# Redesigning an antibody Fv against an NTF2 family protein

The target was a nuclear transport factor 2 family protein from Pseudomonadota, and the binder an antibody Fv with heavy (H:) and light (L:) chains, each numbered sequentially.

Target sequence: MSPNATWTEAAGFPYAGTYTSAEEIIANVFQRLATEWTDYQAKTHTFLADGNYVAAFGIYSGVYKITGKAMTASFAHLYRLEDGKIMTMEQYVDSASVMSALA

Starting binder: VH: QVQLVQSGAEVKKPGSSVKVSCKASGYTFTDRALHWVRQAPGQGLEWMGVIWAANGKTDYNQRFKGRVTITADESTSTAYMELSSLRSEDTAVYYCARLAFSPSDGDYWGQGTLVTVSS VL: DIVMTQTPLSLSVTPGQPASISCRSSRSLVTFYGIEYLHWYLQKPGQSPQLLIYKVSNRYIGVPDRFSGSGSGTDFTLKISRVEAEDVGVYYCSQIDEGPMTFGQGTKLEIK

Predicted structure:
């Protein structure tokens, strides 16, 4: 990831926001997924590329530790690349399915 | 109809182990976590740990210093709690529970298992 | 671990009178997404605990509307607007987060 890259988690996702450093992404997204969920997975099934853009489509799955409830949610990640480095990532996700595990 | 049915009362010597079973019925066993909670005579509730039946992962109250082990057998829809190196202070009623968080959940507790550690 | 502190620890109430039980957590229970996993249980004599209130203020199915929960952050209250004989028992607040679940010490409610 580029030092100036942005990483956007969709509105309605538990960790929604735009993060501008690797430290922020780890602390606010990846570490929270690792601690609050058991078996959280993001499995891609389709990639599309055009120019500097890559779109990845897949399914999240996991069990929210507090409630013990499982979810599956469709997602898309839109990456913009420059010189082989990620400059932006935008998440699009079925947030209702994700949030059902917290309910 | 959801039920959690626990194994019967036990009398144990200090230093031994006890294994309490909790058989779940009326729901898909892997859809929810099961918690273990104990209550010493005249005392409050103390959480012991949890198992996420979907993957068998567990978490424990550190006060037990590794003496507690929680397992599950999906084929029989049964969770187990084993407490080792028993002390007189471990005399308690032991409960398994499936907790509720929404209107569509149900709150279900086993009937409790009295474990008495004499001496 | 989050310490849950209940007051009072014992309560003696004339039938028909109100009762109020306080529960305080050692740190805020508000999650990033605004949900507070604070529950209230009643344990009647000789029985397993039973849920009264989940997530601060939601009455569990079959719980009479004379029971209400309120609060936010670190301070939570269970109120019984008019105590009845069937309300006798020990009341516990609880919290659950990604770490251990913890309970208050319990409040024993008795009828005068």
């Amino acid at each position: 990831m580029s030092p100036n890259a942005t990483w956007t988690e969709a509105a309605g996702f538990p960790y929604a926001g735009t993060y501008t450093s690797a430290e922020e992404i780890i602390a606010n997204v990846f570490q929270r997924l690792a601690t609050e969920w058991t078996d959280y997975q993001a499995k891609t099934h389709t990639f599309l590329a055009d120019g500097n853009y890559v779109a990845a489509f897949g399914i999240y799955s996991g069990v929210y530790k507090i409630t013990g409830k499982a979810m599956t949610a469709s997602f898309a990640h839109l990456y913009r690349l420059e010189d082989g480095k990620i400059m932006t990532m935008e998440q699009y996700v079925d947030s209702a399915s994700v949030m059902s595990a917290l309910a | 109809q959801v039920q959690l049915v626990q194994s019967g009362a036990e009398v144990k010597k200090p230093g031994s182990s006890v294994k309490v079973s909790c058989k779940a019925s009326g729901y898909t066993f892997t859809d929810r976590a099961l918690h273990w909670v104990r209550q010493a005579p005249g005392q409050g509730l103390e959480w012991m740990g949890v198992i996420w039946a979907a993957n068998g992962k567990t978490d424990y109250n550190q006060r037990f210093k590794g003496r507690v082990t929680i397992t599950a057998d999906e084929s029989t829809s049964t969770a187990y709690m084993e407490l080792s190196s028993l002390r007189s202070e471990d005399t308690a009623v032991y409960y398994c529970a499936r907790l509720a968080f929404s209107p569509s959940d149900g709150d279900y507790w086993g009937q409790g298992t009295l474990v008495t550690v004499s001496s | 671990d989050i310490v849950m502190t209940q007051t009072p620890l014992s309560l003696s109430v004339t039938p028909g009178q109100p009762a109020s039980i306080s529960c305080r957590s050692s740190r805020s229970l508000v999650t990033f997404y605004g949900i507070e996993y604070l529950h209230w249980y009643l344990q009647k004599p000789g029985q397993s605990p039973q849920l009264l209130i989940y997530k601060v203020s939601n009455r569990y199915i079959g719980v009479p509307d004379r029971f209400s929960g309120s609060g936010s952050g670190t301070d939570f209250t269970l109120k019984i607007s008019r105590v009845e004989a069937e309300d006798v028992g020990v009341y516990y607040c609880s919290q659950i987060d990604e770490g251990p679940m913890t309970f208050g010490q319990g409040t024993k409610l008795e009828i005068k």

All structures and binding effects described here were predicted by computation; none was measured.

## CDR-H1, CDR-H3 and the start of CDR-L1

The first design combined H:aspartate 31 to threonine with H:serine 102 to tyrosine. H:Asp31, in CDR-H1, had lightly touched target Gly68 and Lys69; H:Ser102, in CDR-H3, had brushed target Lys69 and Ala103. The design ranked far lower, so the starting binder remained the current lead. Its interface could not be modelled reliably, leaving no new contacts to read. Losing a negative charge near Lys69 and adding bulk beside Ala103 may both have contributed.

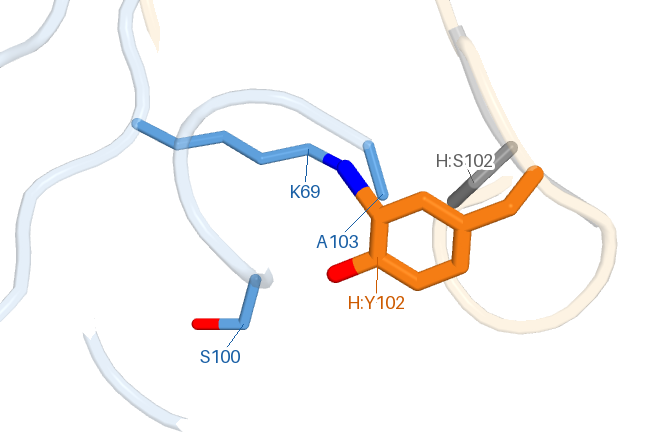
H:serine 102 to tyrosine near target Lys69, Ser100 and Ala103, with the old side chain gray, the new one orange and the target blue. Here and below, any dashes link polar atoms that lie close in one sampled model; the discussion ignores those that don't recur across predictions.

The next design carried H:aspartate 31 to tyrosine, H:tryptophan 52 to tyrosine and L:tyrosine 33 to tryptophan. H:Trp52, in CDR-H2, had packed against target Thr38 and Lys65 and hydrogen-bonded to the backbone of Lys65. L:Tyr33, in CDR-L1, had packed against target Pro14 and Leu102 and hydrogen-bonded to Glu36 and Tyr64. This design was predicted to bind much more weakly and was set aside. Again the model gave no dependable interface, so the contacts cannot show which mutation mattered.

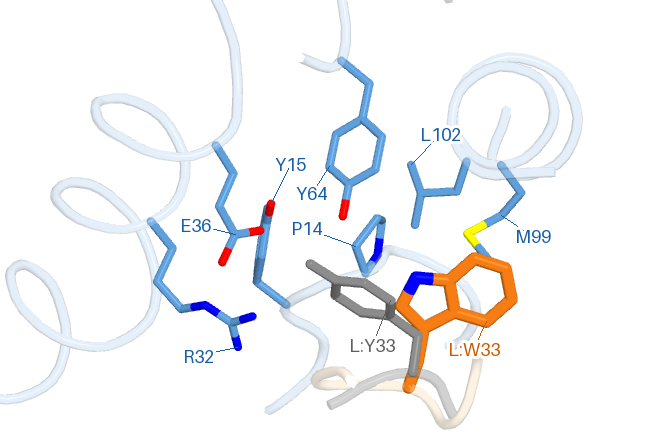
L:tyrosine 33 to tryptophan among target Pro14, Tyr15, Arg32, Glu36, Tyr64, Met99 and Leu102.

H:aspartate 31 to glutamate was then paired with L:proline 100 to arginine. The aspartate had its light touch on target Gly68 and Lys69, while L:Pro100, in CDR-L3, had no steady target contact. The design ranked higher, and both mutations were carried forward. H:Glu31 kept the acidic charge and the same light touch; L:Arg100 gained no steady contact, and L:Tyr33 lost its hydrogen bond to target Glu36. The contacts do not explain the gain.

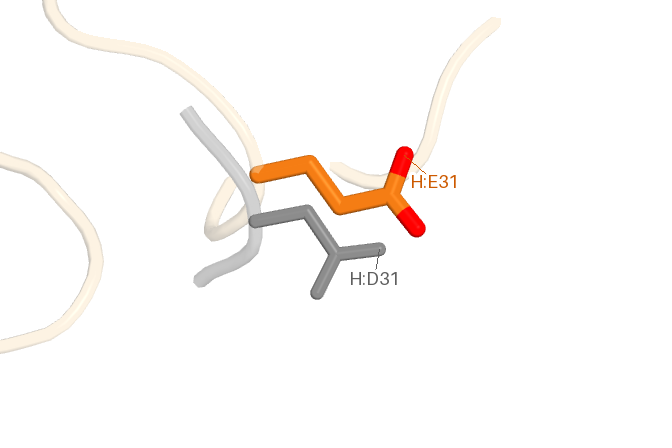
H:aspartate 31 to glutamate, with no target residue close enough to be drawn.

H:serine 102 to glycine and L:tyrosine 33 to arginine came next. In the current lead the serine lightly touched target Lys69 and Ala103, and the tyrosine packed against Leu102. The modelled interaction was essentially unchanged in strength, and the lead was kept. H:Gly102 touched only Ala103, while L:Arg33 hydrogen-bonded to the backbone of target Ala11 and Phe13. These polar contacts may have offset the lost packing.

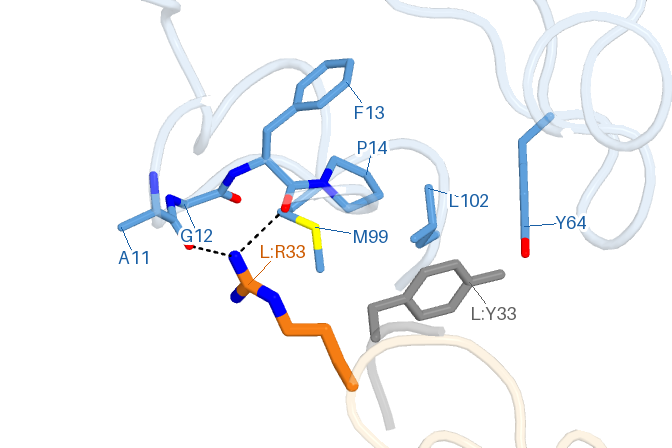
L:tyrosine 33 to arginine near target Ala11, Gly12, Phe13, Pro14, Tyr64, Met99 and Leu102.

## CDR-H2 and the light-chain loops

Three mutations followed: H:tryptophan 52 to methionine, H:asparagine 55 to leucine and L:tyrosine 37 to arginine. H:Trp52 still held target Thr38 and Lys65. H:Asn55 hydrogen-bonded to target Thr38 and Asp39 and packed on the latter; L:Tyr37 packed against Ile66 and hydrogen-bonded to the backbone of Leu102. The design scored far below the current lead, which stood. No trustworthy interface emerged. One plausible factor is that leucine's side chain cannot form the hydrogen bonds asparagine made.

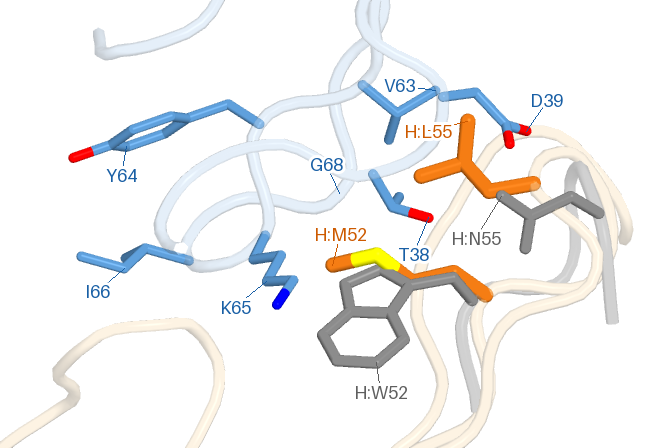
H:tryptophan 52 to methionine and H:asparagine 55 to leucine, laid onto the earlier design's pose, near target Thr38, Asp39, Val63, Tyr64, Lys65, Ile66 and Gly68.

L:tyrosine 37 was next changed to valine, together with L:glycine 99 to valine. The tyrosine had the contacts just described; L:Gly99, in CDR-L3, lightly touched target Lys65 and Ile66. The predicted binding became much weaker, and neither mutation was kept. The new contacts could not be placed with confidence. Valine is hydrophobic but lacks tyrosine's ring and hydroxyl, which may have cost contacts with Ile66 and Leu102.

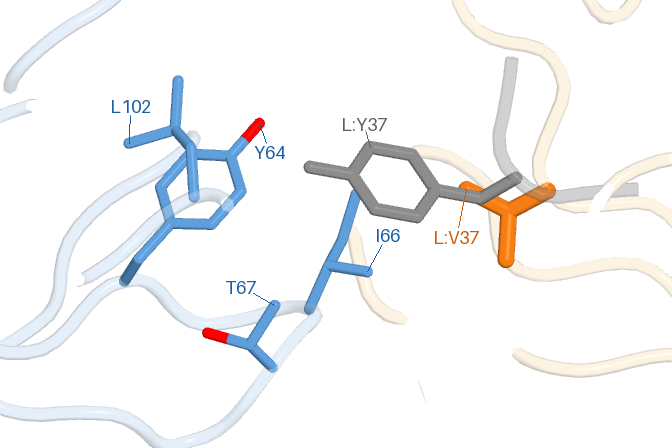
L:tyrosine 37 to valine near target Tyr64, Ile66, Thr67 and Leu102.

Another light-chain design joined L:phenylalanine 32 to tyrosine, L:aspartate 97 to tyrosine and L:glycine 99 to leucine. L:Phe32 had packed against target Pro14, Tyr15 and Arg32, while L:Asp97 and L:Gly99 made only light contacts, the former with Ile66. It ranked far lower and was dropped. L:Tyr32 kept its predecessor's packing, L:Tyr97 lost steady contact, and L:Leu99 packed on Lys65 and Ile66. Elsewhere, H:Arg32 moved away from target Lys69 and L:Glu98 lost its packing on Thr35. Added bulk at position 99 may have disturbed these neighbours.

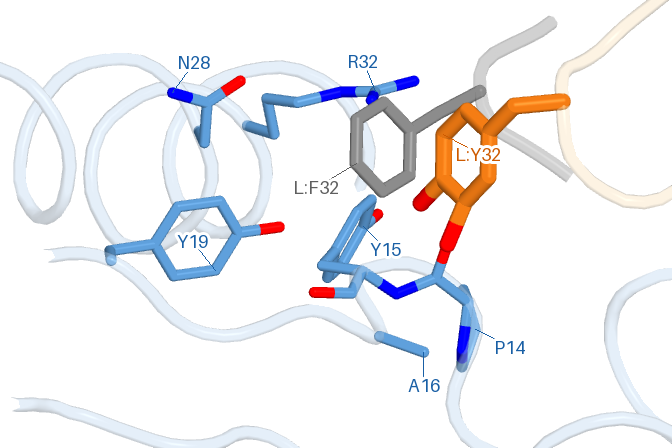
L:phenylalanine 32 to tyrosine near target Pro14, Tyr15, Ala16, Tyr19, Asn28 and Arg32.

H:tryptophan 52 to phenylalanine was tested with H:lysine 57 to serine. The tryptophan packed and hydrogen-bonded as before, and H:Lys57 formed a salt bridge with target Asp39. The design was predicted to bind worse, though the drop was not among the large ones, and the lead stayed unchanged. H:Phe52 packed on Thr38, Lys65 and Gly68 but lost the hydrogen bond to Lys65, which its side chain cannot make. H:Ser57 hydrogen-bonded to Thr38 instead. L:Tyr33 regained its bond to Glu36, evidently without sufficient compensation.

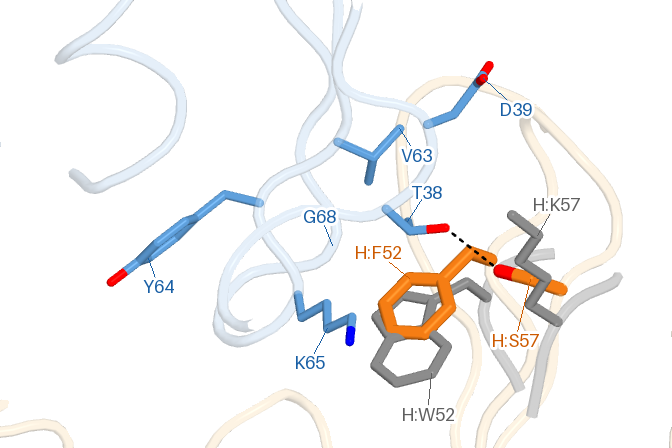
H:tryptophan 52 to phenylalanine and H:lysine 57 to serine near target Thr38, Asp39, Val63, Tyr64, Lys65 and Gly68.

## CDR-L1 and the CDR-H3 loop

L:phenylalanine 32 to isoleucine was combined with L:glutamate 36 to threonine. The phenylalanine packed against target Pro14, Tyr15 and Arg32; the binder's glutamate had no steady target contact. The design scored above the current lead and replaced it, with both mutations retained. L:Ile32 packed on Pro14, Tyr15, Tyr64 and Leu102, while L:Thr36 remained without steady contact. L:Tyr33 gained a hydrogen bond to the backbone of target Gly12 and packing on Gly12 and Phe13. The aliphatic side chain probably suited this largely hydrophobic patch, though the pair was not separated.

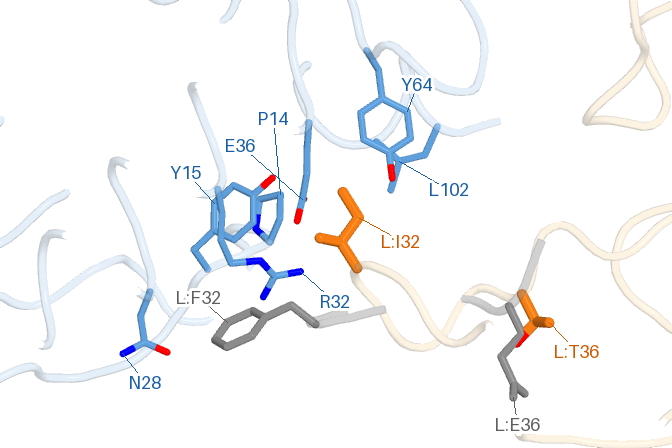
L:phenylalanine 32 to isoleucine and L:glutamate 36 to threonine near target Pro14, Tyr15, Asn28, Arg32, Glu36, Tyr64 and Leu102.

From this new lead, H:aspartate 105 was changed to serine, L:aspartate 97 to valine and L:glycine 99 to tryptophan. H:Asp105 formed a salt bridge with target Lys69; the two light-chain residues made only light contacts. The modelled interaction became far weaker, and all three were discarded. H:Ser105 retained only a hydrogen bond to Lys69, L:Val97 had no steady contact, and L:Trp99 packed on Thr35, Lys65 and Ile66. H:Phe101 lost its packing on Ile66 and Thr67. Neutral serine could not replace aspartate's charge, a likely part of the loss.

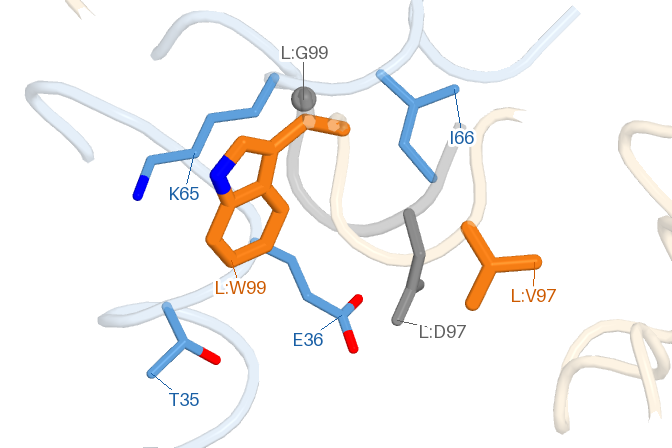
L:glycine 99 to tryptophan and L:aspartate 97 to valine near target Thr35, Glu36, Lys65 and Ile66.

H:phenylalanine 101 to glutamine was then joined by L:threonine 31 to leucine and L:lysine 55 to tryptophan. The phenylalanine packed against target Ile66 and Thr67, L:Thr31 lightly touched Tyr64 and Ile66, and L:Lys55, in CDR-L2, brushed Leu102. The design fell far below the lead, which was retained. Its interface was not modelled reliably. Replacing an aromatic ring with a polar side chain beside Ile66 may have been costly.

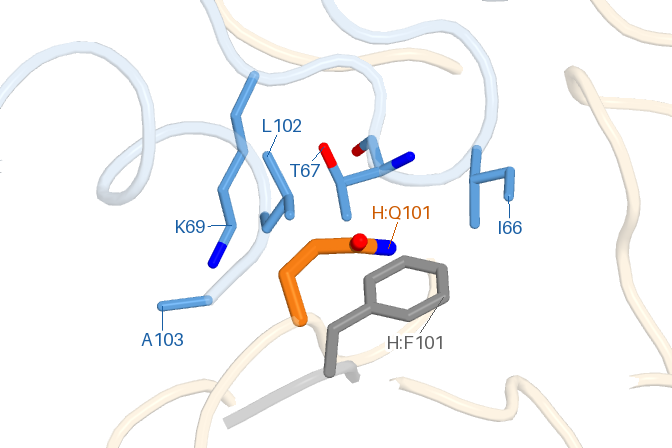
H:phenylalanine 101 to glutamine, laid onto the earlier design's pose, near target Ile66, Thr67, Lys69, Leu102 and Ala103.

The following design contained H:glutamate 31 to isoleucine, L:threonine 31 to asparagine and L:tyrosine 33 to phenylalanine. H:Glu31 and L:Thr31 made light contacts, but L:Tyr33 packed on target Gly12, Phe13, Pro14, Met99 and Leu102 and hydrogen-bonded to the backbone of Gly12. The design was predicted to bind much worse and went no further. No clear new interface was available. Phenylalanine lacks the tyrosine hydroxyl, and isoleucine removes a negative charge near Lys69; either could have mattered.

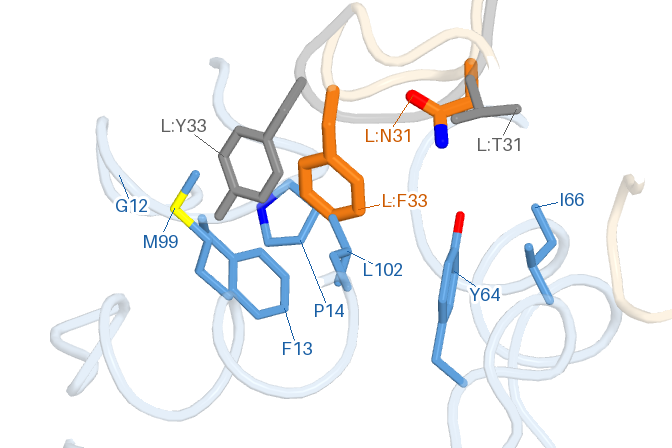
L:tyrosine 33 to phenylalanine and L:threonine 31 to asparagine, laid onto the earlier design's pose, near target Gly12, Phe13, Pro14, Tyr64, Ile66, Met99 and Leu102.

## The Lys69 contact and surrounding loops

H:arginine 32 to glutamine was paired with L:isoleucine 96 to valine. H:Arg32 packed against target Lys69 despite their like charges, and L:Ile96 packed on Ile66. The design ranked far lower, leaving the lead in place. H:Gln32 only lightly touched Thr67, Gly68 and Lys69, whereas L:Val96 preserved its contact. H:Phe101 lost its packing on Ile66 and Thr67, and L:Tyr33 its packing on Leu102. Loss of this hydrophobic packing probably outweighed any relief from charge repulsion.

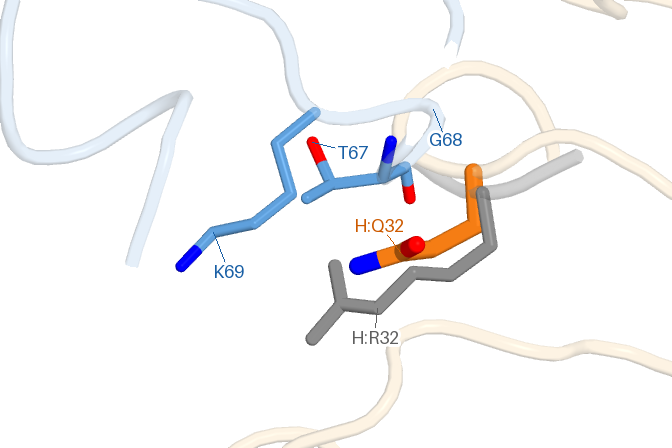
H:arginine 32 to glutamine near target Thr67, Gly68 and Lys69.

H:alanine 53 to leucine, H:proline 103 to glutamate and L:aspartate 97 to leucine were introduced together. Neither heavy-chain residue had a steady target contact, and the aspartate only grazed Ile66. This design was predicted to bind more tightly and became the current lead, carrying all three mutations. The new residues' direct contacts were no more extensive than the old ones. H:Trp52 gained packing on target Val63, but H:Asn55 and H:Lys57 lost their contacts with Asp39. The contacts therefore leave the improvement largely unexplained.

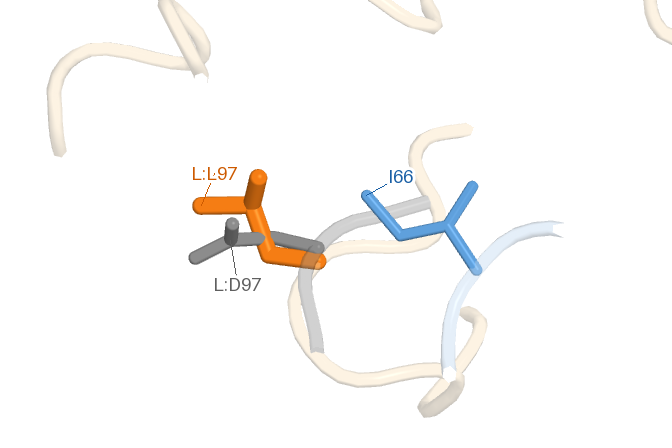
L:aspartate 97 to leucine near target Ile66.

The next combination was H:arginine 32 to methionine, H:asparagine 55 to arginine and H:aspartate 105 to histidine. H:Arg32 packed on target Lys69, H:Asn55 now hydrogen-bonded only to Thr38, and H:Asp105 held its salt bridge with Lys69. The design ranked lower, by a moderate margin, and the lead was not replaced. H:Met32 still packed on Lys69, and H:Arg55 gained a salt bridge with Asp39, but H:His105 merely touched Lys69. H:Phe101 again lost its packing. The weakened partnership with Lys69 may have outweighed the new salt bridge.

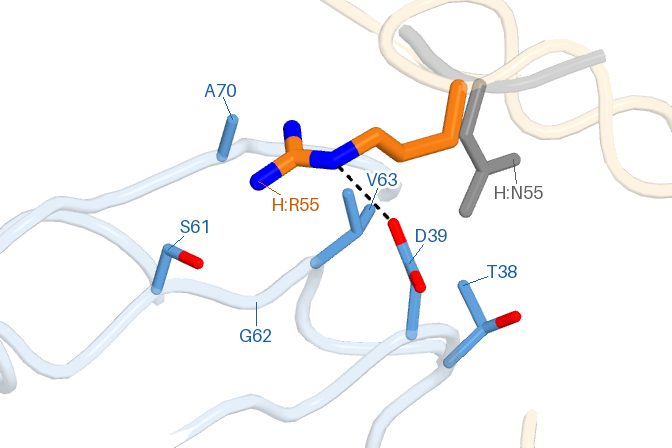
H:asparagine 55 to arginine near target Thr38, Asp39, Ser61, Gly62, Val63 and Ala70.

H:arginine 32 to phenylalanine was tried with H:lysine 57 to glutamine and L:glutamate 98 to glutamine. The arginine packed on target Lys69, the lysine lightly touched Thr38, and the glutamate packed on Thr35. Predicted binding was much weaker, so none was adopted. All three replacements kept broadly similar packing or light contacts, but H:Phe101 lost Ile66 and Thr67, and H:Ser102 lost Ala103. That lost packing in CDR-H3 may be the better clue.

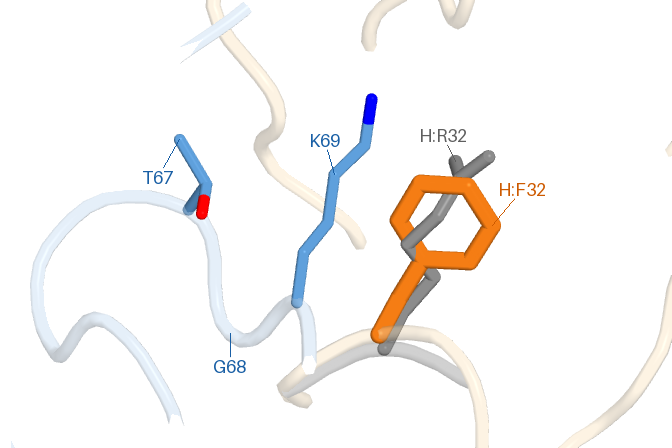
H:arginine 32 to phenylalanine near target Thr67, Gly68 and Lys69.

L:tyrosine 33 to glutamate came with L:glycine 99 to glutamine. The tyrosine made its broad set of contacts around target Gly12 and Leu102, and the glycine lightly touched Lys65 and Ile66. The design scored far below the lead and was rejected. L:Glu33 packed on Pro14 and Leu102 and formed a salt bridge with target Arg32, but lay near the like-charged target Glu36. L:Gln99 packed on Lys65. Repulsion from Glu36 and the loss of tyrosine's wider packing probably hurt.

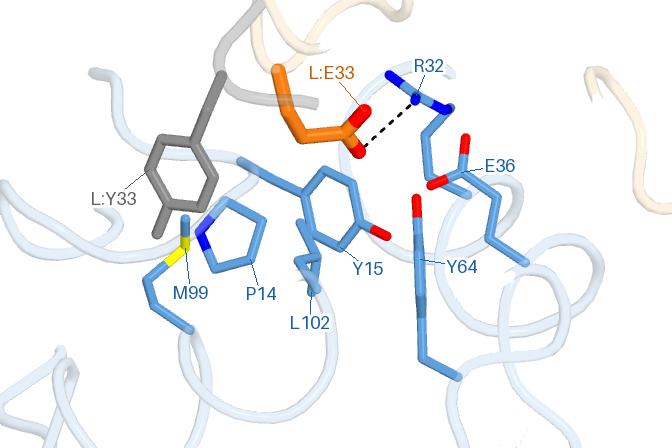
L:tyrosine 33 to glutamate near target Pro14, Tyr15, Arg32, Glu36, Tyr64, Met99 and Leu102.

H:arginine 32 to isoleucine, H:asparagine 55 to lysine and L:isoleucine 32 to phenylalanine formed another design. The arginine packed on target Lys69, the asparagine hydrogen-bonded to Thr38, and the light-chain isoleucine packed on Pro14, Tyr15, Tyr64 and Leu102. The design was predicted to bind far more weakly, and the lead held. H:Ile32 packed on Gly68 and Lys69, H:Lys55 on Asp39, and L:Phe32 only on target Arg32. New backbone hydrogen bonds joined H:Glu31 to Ala70 and H:Ala33 to Gly68, but H:Phe101 lost its packing. The narrower hydrophobic contact at L:32 may have contributed.

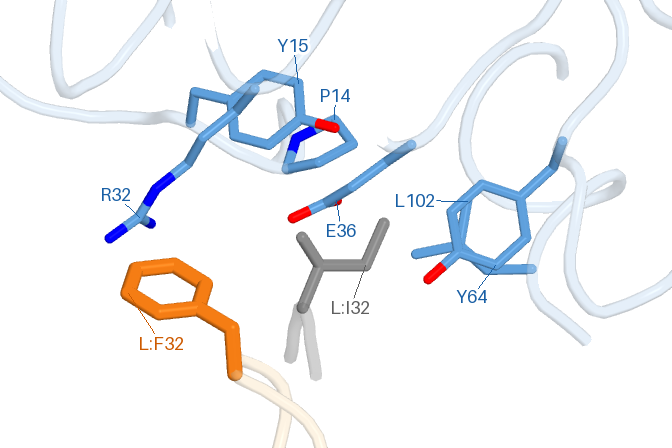
L:isoleucine 32 to phenylalanine near target Pro14, Tyr15, Arg32, Glu36, Tyr64 and Leu102.

## The assembled interface

The best design overall was the lead formed when H:Leu53, H:Glu103 and L:Leu97 were added to H:Glu31, L:Ile32, L:Thr36 and L:Arg100. It ranked far above the starting binder.

Final binder: VH: QVQLVQSGAEVKKPGSSVKVSCKASGYTFTERALHWVRQAPGQGLEWMGVIWLANGKTDYNQRFKGRVTITADESTSTAYMELSSLRSEDTAVYYCARLAFSESDGDYWGQGTLVTVSS VL: DIVMTQTPLSLSVTPGQPASISCRSSRSLVTIYGITYLHWYLQKPGQSPQLLIYKVSNRYIGVPDRFSGSGSGTDFTLKISRVEAEDVGVYYCSQILEGRMTFGQGTKLEIK

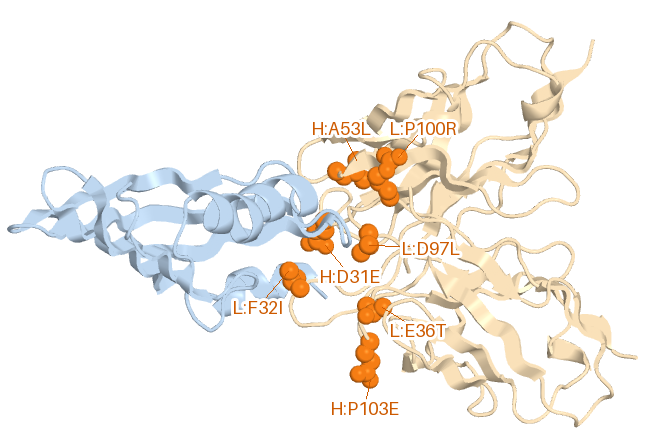
The whole final complex, with the target pale blue, the binder pale orange and the side chains that differ from the start shown as orange spheres.

## What this target wants from a binder

The predictions favor an aromatic anchor at H:Phe101 against target Ile66 and Thr67, and tryptophan at H:52, which combines packing with a hydrogen bond to the backbone of Lys65. Near Lys69, they favor acids at H:31 and H:105. H:Arg32 is worth keeping despite its like charge: no design that replaced it ranked higher, even when packing on Lys69 survived.

In the light chain, L:Tyr37 is best retained for its packing and its hydrogen bond to the backbone of Leu102. At L:33, tyrosine offers both packing and polarity; arginine was tolerated in an earlier lead, whereas designs with tryptophan, phenylalanine or glutamate ranked far lower. Isoleucine is favored at L:32 beside Pro14, Tyr15, Tyr64 and Leu102.

Bulk at L:Gly99 is best avoided, since even replacements that gained packing came in much weaker designs. H:Asn55 also looks preferable to leucine, arginine or lysine; new contacts with Asp39 did not rescue the charged versions. The H:Lys57 salt bridge seems less essential, because the lead improved when it disappeared.

These lessons remain tentative. Every design changed at least two residues, so no single mutation was isolated, and the benefits of H:Leu53, H:Glu103, L:Leu97, L:Thr36 and L:Arg100 cannot be assigned individually.